Residue replacements in a nanobody designed against a YdhG-like protein

The target is a YdhG-like domain-containing protein from Lentilactobacillus.

Target sequence: MPKKPSVRNFNEYVSISAPGAQPLLIGLRNQILSETESVSETISWSQPFFVLPDKKISTSAYKDHVSLQTSLDLTDSITSQAKAAGYTTGQKRLNIKFDQELPTQIISEIIKQSANP

Starting nanobody, numbered sequentially along the chain: QVQLVESGGGVVQAGGSLRLSCAASGSLSRYNIAAWYRQAPGNVRRLVAAIGSYKGIRNYEDSVRGRFTISRDNAENTVSLQMNSLKPEDTAIYYCNVWRWVSSRRRYEGSWGQGTQVTVSS

A model of the two together, with the target as the first chain:
């Protein structure tokens, strides 16, 4: 299979993503940057990463959803909130379909999550 | 859906400045994201700058960072792009865009302007 085009930064990643993913990706970045002070951005494995002192957060776009992934296992509180609000999760990720609004409170909890709770 | 009308494009020499303005037909307060995209001939439309309603965080394509400034004025229902130190590679049609969540349709919906041409001569 051909490789996906390489991207150099977040805005290039948005530009090649499905149209439905673009508002979600932009909103995620804005929230992460506004709620963190020591974040640095990079591209790894052709997707955006937000490097914090005690964890990494990444965003990825697919054909019908966007994922917010962290290097930490999501807490039971986060996964329960997500399930109650109709979102799916994996061990380390939150999925947001194009027919779902950004769940800003849940995203804030993921951003606040610490490696040493 | 708001209607968006861009203005301020034109021809300018390299090193010059232009200010693009995007007038909305209604309130922008419900819009989560305002952005400028550009499209050069033969290329896809690409994001240049965006500003969100959440704390007004701005983001920029790397090639314009430090030269372009996006701003949003909800009281005037405008989105602007100040473009300084223009280069020939900035030549493109520039499009204003806003996104909001529409609960009845269960999707984010975008509104786009018709575009304004920016041409930077060397």
């Amino acid at each position: 299979m051909p490789k996906k085009p390489s991207v150099r930064n977040f805005n290039e990643y948005v530009s090649i993503s499905a149209p439905g993913a673009q508002p979600l990706l932009i909103g995620l970045r804005n929230q992460i940057l506004s709620e963190t002070e020591s974040v640095s951005e990079t591209i790894s494995w052709s997707q955006p990463f937000f490097v914090l002192p005690d964890k990494k957060i990444s965003t990825s776009a697919y054909k019908d959803h966007v994922s917010l992934q962290t290097s930490l296992d999501l807490t039971d509180s986060i996964t329960s909130q997500a399930k109650a609000a109709g979102y799916t999760t994996g061990q380390k990720r939150l999925n947001i379909k194009f027919d779902q609004e950004l769940p800003t409170q849940i995203i804030s909890e993921i951003i606040k999550q610490s490696a040493n709770p | 859906q708001v209607q968006l009308v861009e203005s301020g494009g034109g021809v300018v020499q390299a090193g010059g400045s232009l200010r693009l303005s995007c007038a909305a037909s209604g309130s922008l307060s419900r819009y989560n994201i305002a952005a400028w995209y550009r499209q050069a001939p033969g290329n896809v439309r690409r994001l240049v700058a965006a500003i969100g309603s959440y704390k007004g965080i701005r983001n920029y394509e790397d090639s314009v960072r430090g030269r372009f400034t996006i701003s949003r004025d909800n009281a005037e229902n405008t989105v602007s792009l100040q473009m300084n130190s223009l280069k020939p590679e900035d030549t493109a049609i520039y499009y204003c865009n806003v996104w909001r969540w529409v609960s009845s349709r269960r999707r984010y919906e975008g509104s786009w302007g018709q575009g304004t041409q920016v041409t930077v001569s060397s």

All structures and binding effects here are predicted by computer, and none is measured.

Trial 1 puts serine in place of the binder's Lys55 and lysine in place of Asn59, and binding would probably be severely compromised. In the baseline, these CDR2 residues meet a target helix: Lys55 touches Ser34 and hydrogen-bonds to its backbone, while Asn59 rests against Arg29. The variant has no reliable pose. Lysine might be repelled by target Arg29, but the two replacements cannot be judged separately.

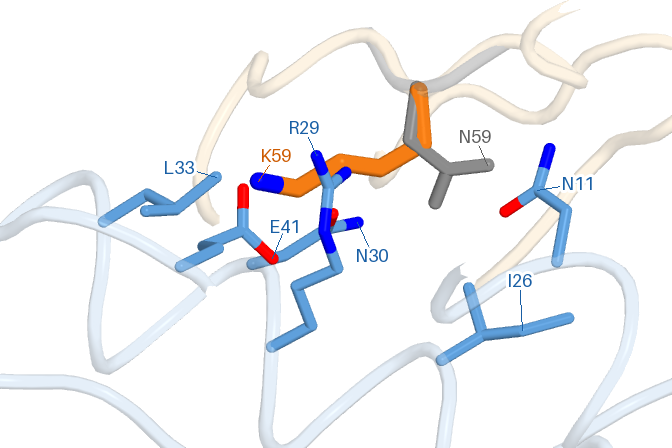
Lysine in place of Asn59, overlaid on the baseline pose near target Arg29 and Asn30, with the old side chain gray, the new one orange and target residues blue. Here and below, any dashes link polar atoms that lie close in one sampled model; the description keeps to bonds found in a majority of the models.

Trial 2 uses asparagine in place of Ile57 and lysine in place of Trp101, and the predicted effect is to weaken binding greatly. Ile57 in CDR2 lies against target Asn30, Leu33 and Ser34, and Trp101 in CDR3 covers the target loop of Asp99, Gln100 and Glu101. The variant cannot be placed with confidence, and either loss of nonpolar surface could be responsible.

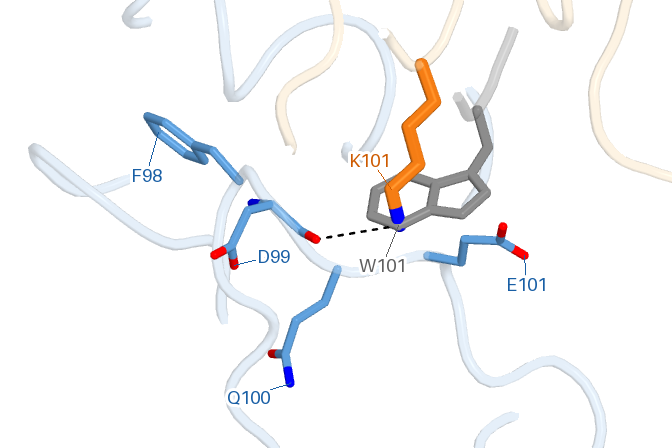
Lysine in place of Trp101, beside target Asp99, Gln100 and Glu101.

Trial 3 assesses isoleucine in place of Arg106, and the variant is predicted to bind far less strongly than the baseline. This CDR3 arginine forms a salt bridge with target Asp99. Isoleucine has neither its reach nor its charge, which may explain why no dependable pose emerges.

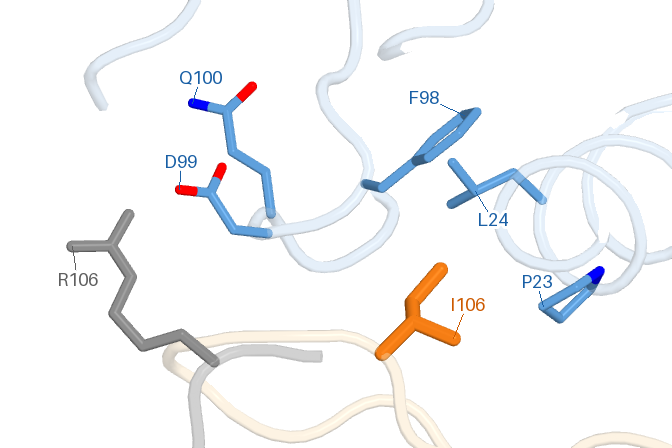
Isoleucine in place of Arg106, overlaid on the baseline pose near target Phe98 and Asp99.

In trial 4, with asparagine in place of both Trp101 and Arg106, predicted affinity decreases sharply. Short, neutral amides succeed both the ring over the target's acidic loop and the charge paired with its Asp99. The pose is uncertain, and the share of each replacement is unknown.

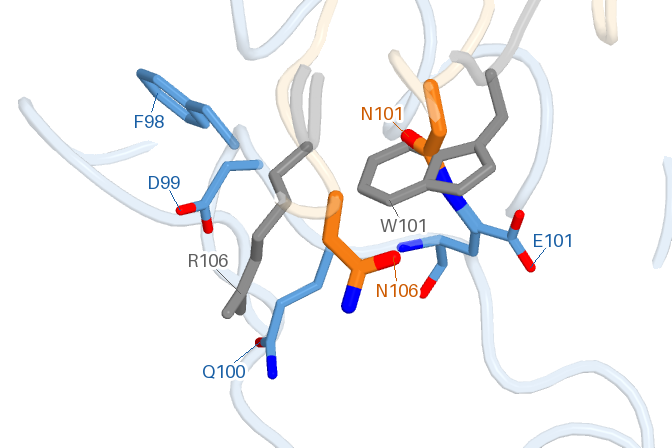
Asparagine in place of Trp101 and Arg106, with target residues Phe98 to Glu101.

Trial 5 has histidine in place of Trp101, which weakens the modelled association relative to the baseline. The variant's contacts cannot be read reliably. Histidine is still aromatic, but its smaller ring probably covers less of the target stretch from Asp99 to Glu101.

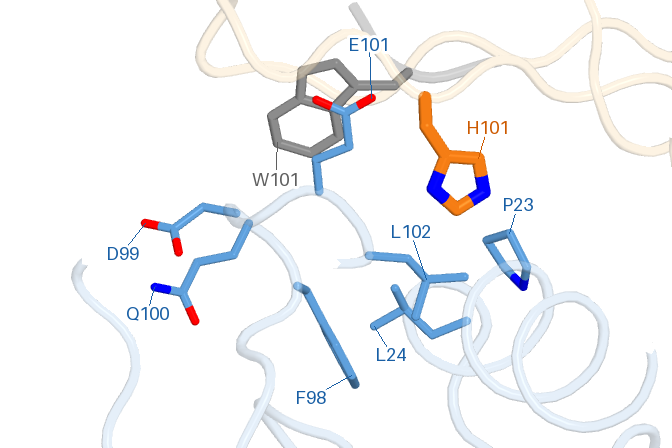
Histidine in place of Trp101, overlaid on the baseline pose near target Asp99, Gln100 and Glu101.

If arginine is put in place of Gly52, as in trial 6, binding is expected to suffer badly. This CDR2 glycine only grazes target Asn30. No convincing pose is found, perhaps because so long and charged a side chain is hard to accommodate against the helix.

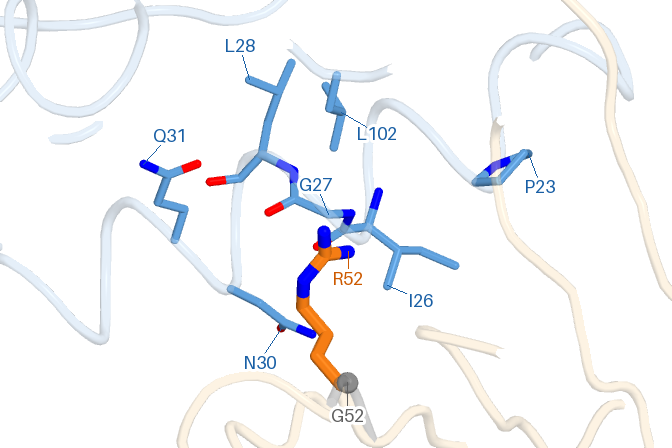
Arginine in place of Gly52, overlaid on the baseline pose near target Ile26, Gly27 and Asn30.

What leucine in place of Trp99 does in trial 7 is weaken predicted binding. The CDR3 tryptophan lies against target Pro23, and proline rings sit well on aromatic faces. Leucine is nonpolar but offers no such face, a plausible reason for the loss, although the variant's pose is unresolved.

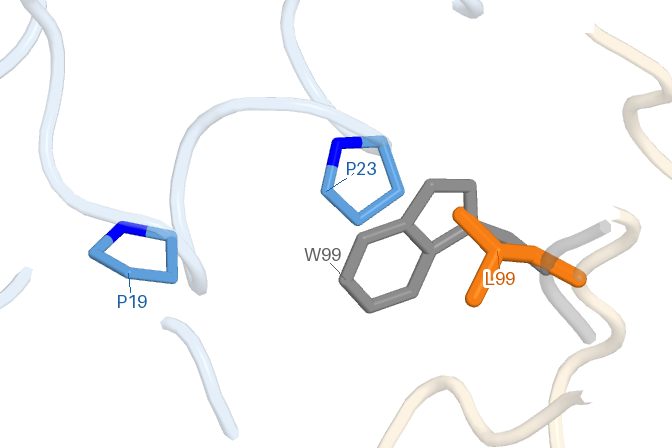
Leucine in place of Trp99, with target Pro19 and Pro23.

Trial 8 assesses asparagine in place of Lys55 together with glutamate in place of Arg107, and the variant is predicted to bind more strongly. Where lysine touched target Ser34 and bonded to its backbone, asparagine makes a hydrogen bond to that serine. In CDR3, Glu107 only brushes target Phe98, as arginine did. A compact amide may suit the helix, but neither replacement can be credited alone. Both enter the baseline.

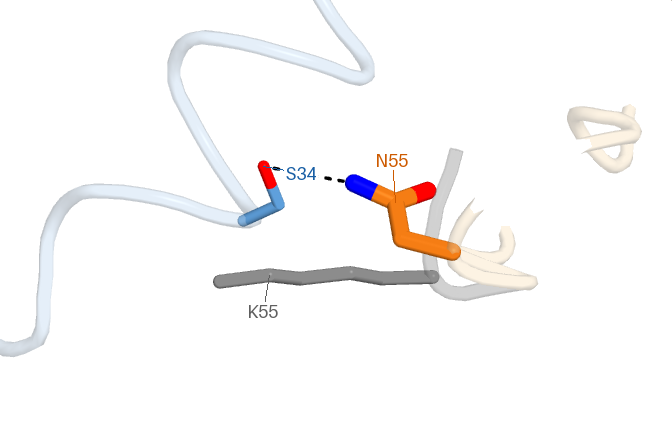
Asparagine in place of Lys55, with target Ser34.

In trial 9, with serine in place of both Ile33 and Asn55, computed affinity falls steeply. Ile33 in CDR1 makes nonpolar contact with target Pro23 and Ile26, and Asn55 hydrogen-bonds to target Ser34. Serine may be too small for either role, but the variant has no trustworthy pose to show which matters.

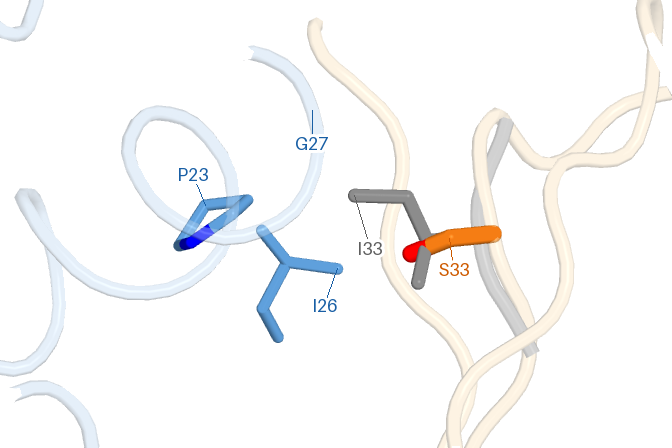
Serine in place of Ile33, overlaid on the baseline pose near target Pro23 and Ile26.

Trial 10 has phenylalanine in place of Arg106, which greatly weakens the predicted association. In the current baseline, arginine lies against target Asp99, whereas the variant's position is uncertain. As with isoleucine, an uncharged hydrocarbon seems a poor partner for this acidic residue.

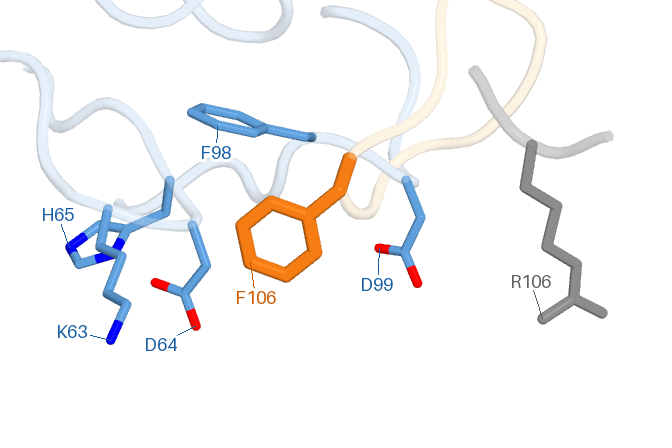
Phenylalanine in place of Arg106, overlaid on the baseline pose near target Phe98 and Asp99.

With proline in place of Trp101 in trial 11, binding would probably be heavily compromised. The replacement removes the broad ring lying over target Asp99, Gln100 and Glu101, and may also distort the CDR3 backbone. No credible pose is obtained.

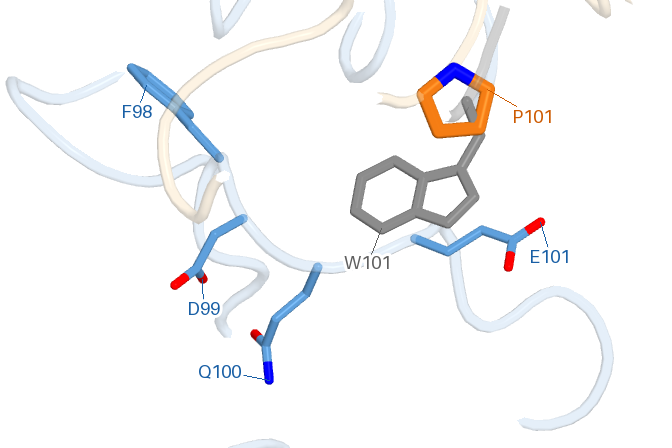
Proline in place of Trp101, overlaid on the baseline pose near target residues Phe98 to Glu101.

Trial 12 puts phenylalanine in place of Tyr108, and the expected effect is to weaken binding severely. This CDR3 tyrosine nestles against target Pro23, Leu24 and Glu101 and hydrogen-bonds to the backbone of target Leu102. Only the hydroxyl is removed, yet the pose becomes unreliable, suggesting that this bond anchors the ring.

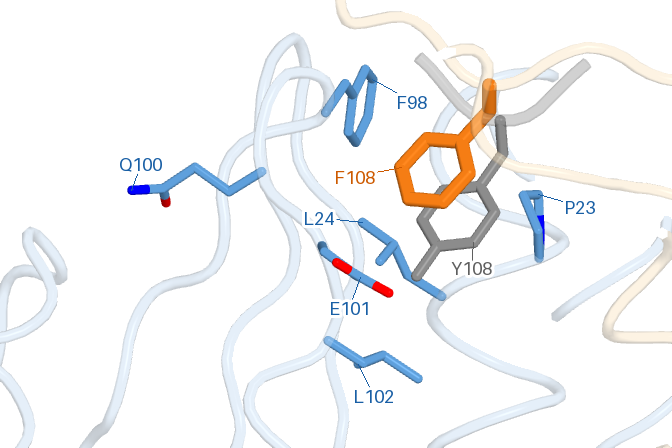
Phenylalanine in place of Tyr108, overlaid on the baseline pose near target Pro23, Leu24 and Leu102.

Trial 13 assesses valine in place of Gly52, and the variant is predicted to bind more strongly than the baseline. Valine settles against target Asn30, which glycine hardly reached, and the binder's Asn55 gains a hydrogen bond to the same residue. Taken with the arginine result, this suggests room for a compact side chain but not a long, charged one. Val52 is carried forward.

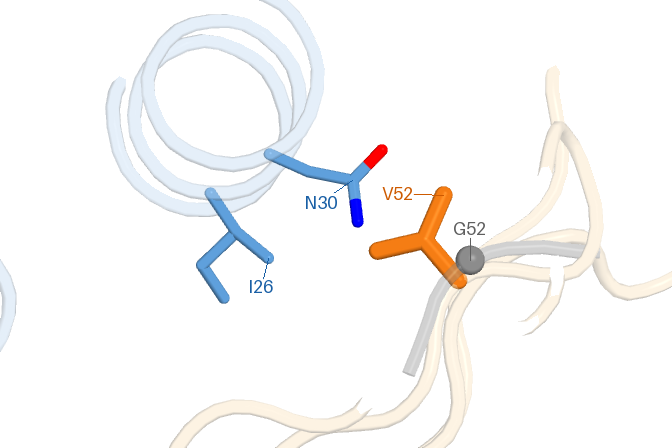
Valine in place of Gly52, with target Ile26 and Asn30.

In trial 14, with tyrosine in place of Trp101 and phenylalanine in place of Tyr108, predicted affinity drops markedly. In the baseline, Trp101 now hydrogen-bonds to target Glu101 as well as covering the loop, and Tyr108 still bonds to the backbone of target Leu102. The variant has no settled pose. Since phenylalanine at 108 was damaging alone, this says little about tyrosine at 101.

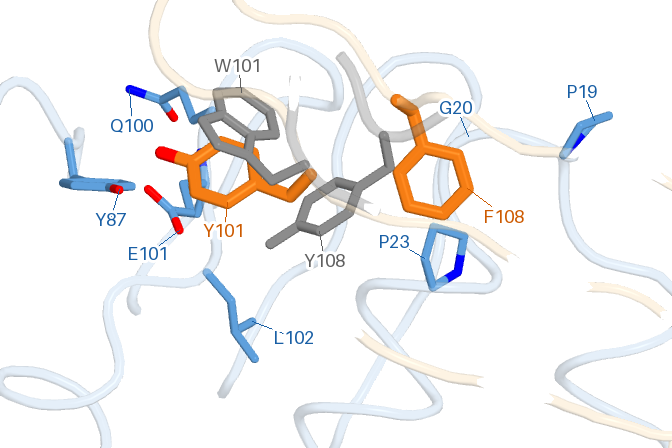
Tyrosine in place of Trp101 and phenylalanine in place of Tyr108, overlaid on the baseline pose near target Pro23, Glu101 and Leu102.

Trial 15 returns to phenylalanine in place of Tyr108 alone, which greatly weakens the modelled association relative to the Val52 baseline. The pose is again doubtful. The gain in CDR2 apparently cannot make up for losing the hydroxyl that reaches target Leu102.

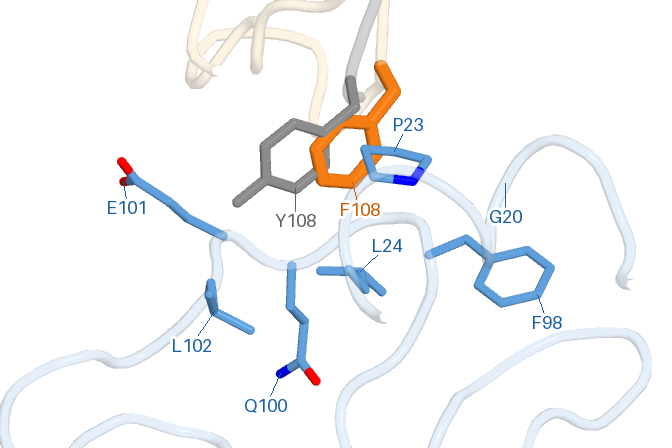
Phenylalanine in place of Tyr108, overlaid on the baseline pose near target Pro23, Glu101 and Leu102.

With lysine in place of Arg106 in trial 16, binding would probably be about the same. Lysine keeps the contact with target Asp99 but lacks arginine's hydrogen bond to its backbone. Given the results with isoleucine and phenylalanine, a long, positive side chain appears to matter more than that bond. The baseline keeps arginine.

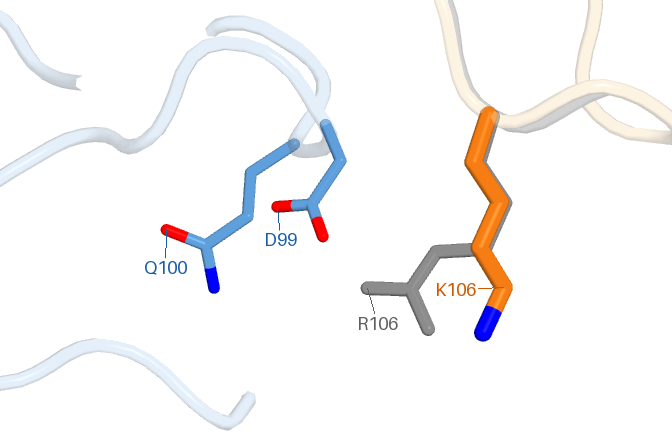
Lysine in place of Arg106, with target Asp99 and Gln100.

What proline in place of Arg58 does in trial 17 is strengthen predicted binding greatly. Neither residue at this CDR2 position makes lasting contact with the target. Nearby, however, the binder's Tyr54 gains a hydrogen bond to target Gln31 and contacts with Gln31 and Thr104, while Ile57 loses its contact with target Ser34. Proline restricts the backbone, so it may act indirectly by holding CDR2 in a favorable shape. It is kept.

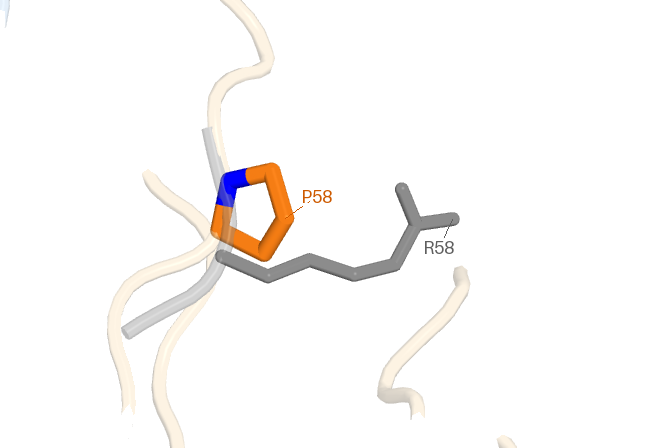
Proline in place of Arg58, with no target residue close enough to be drawn.

The best design overall combines Val52, Asn55, Pro58 and Glu107. It is predicted to bind far better than the starting nanobody, with a confidently modelled interface.

Final sequence: QVQLVESGGGVVQAGGSLRLSCAASGSLSRYNIAAWYRQAPGNVRRLVAAIVSYNGIPNYEDSVRGRFTISRDNAENTVSLQMNSLKPEDTAIYYCNVWRWVSSRREYEGSWGQGTQVTVSS

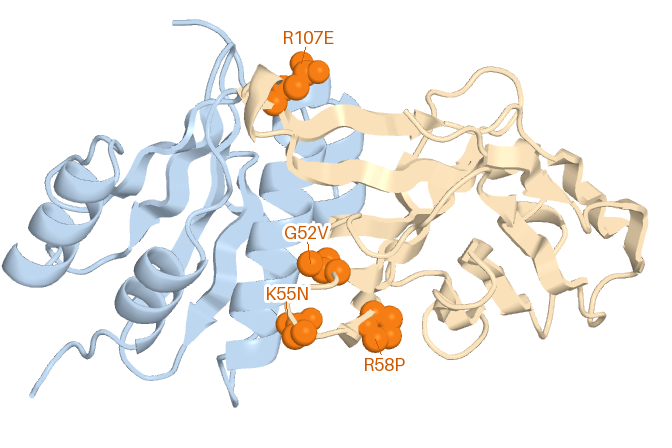
The final complex, with the target pale blue, the binder pale orange and the side chains that differ from the start as orange spheres.

The predictions favor a CDR3 with broad tryptophan rings at 99, against target Pro23, and at 101, over the target's acidic loop. They also favor a long, positive side chain at 106 beside target Asp99, and tyrosine at 108 to reach the backbone of target Leu102.

Along the target helix, they favor compact valine at binder position 52 and proline at 58. Hydrogen-bonding side chains accompany these: Tyr54 meets target Gln31 and Glu35, Asn55 meets target Asn30 and Ser34, and Asn59 meets target Asn30. The binder's Ile33 and framework Leu47 cover target Ile26, while framework Tyr37 and Arg46 pair with target Gln22 and Glu12, although none of these contacts is tested in isolation.

The predictions argue against shrinking either tryptophan, removing the charge at 106, dropping the hydroxyl at 108, or placing a long, charged side chain at 52.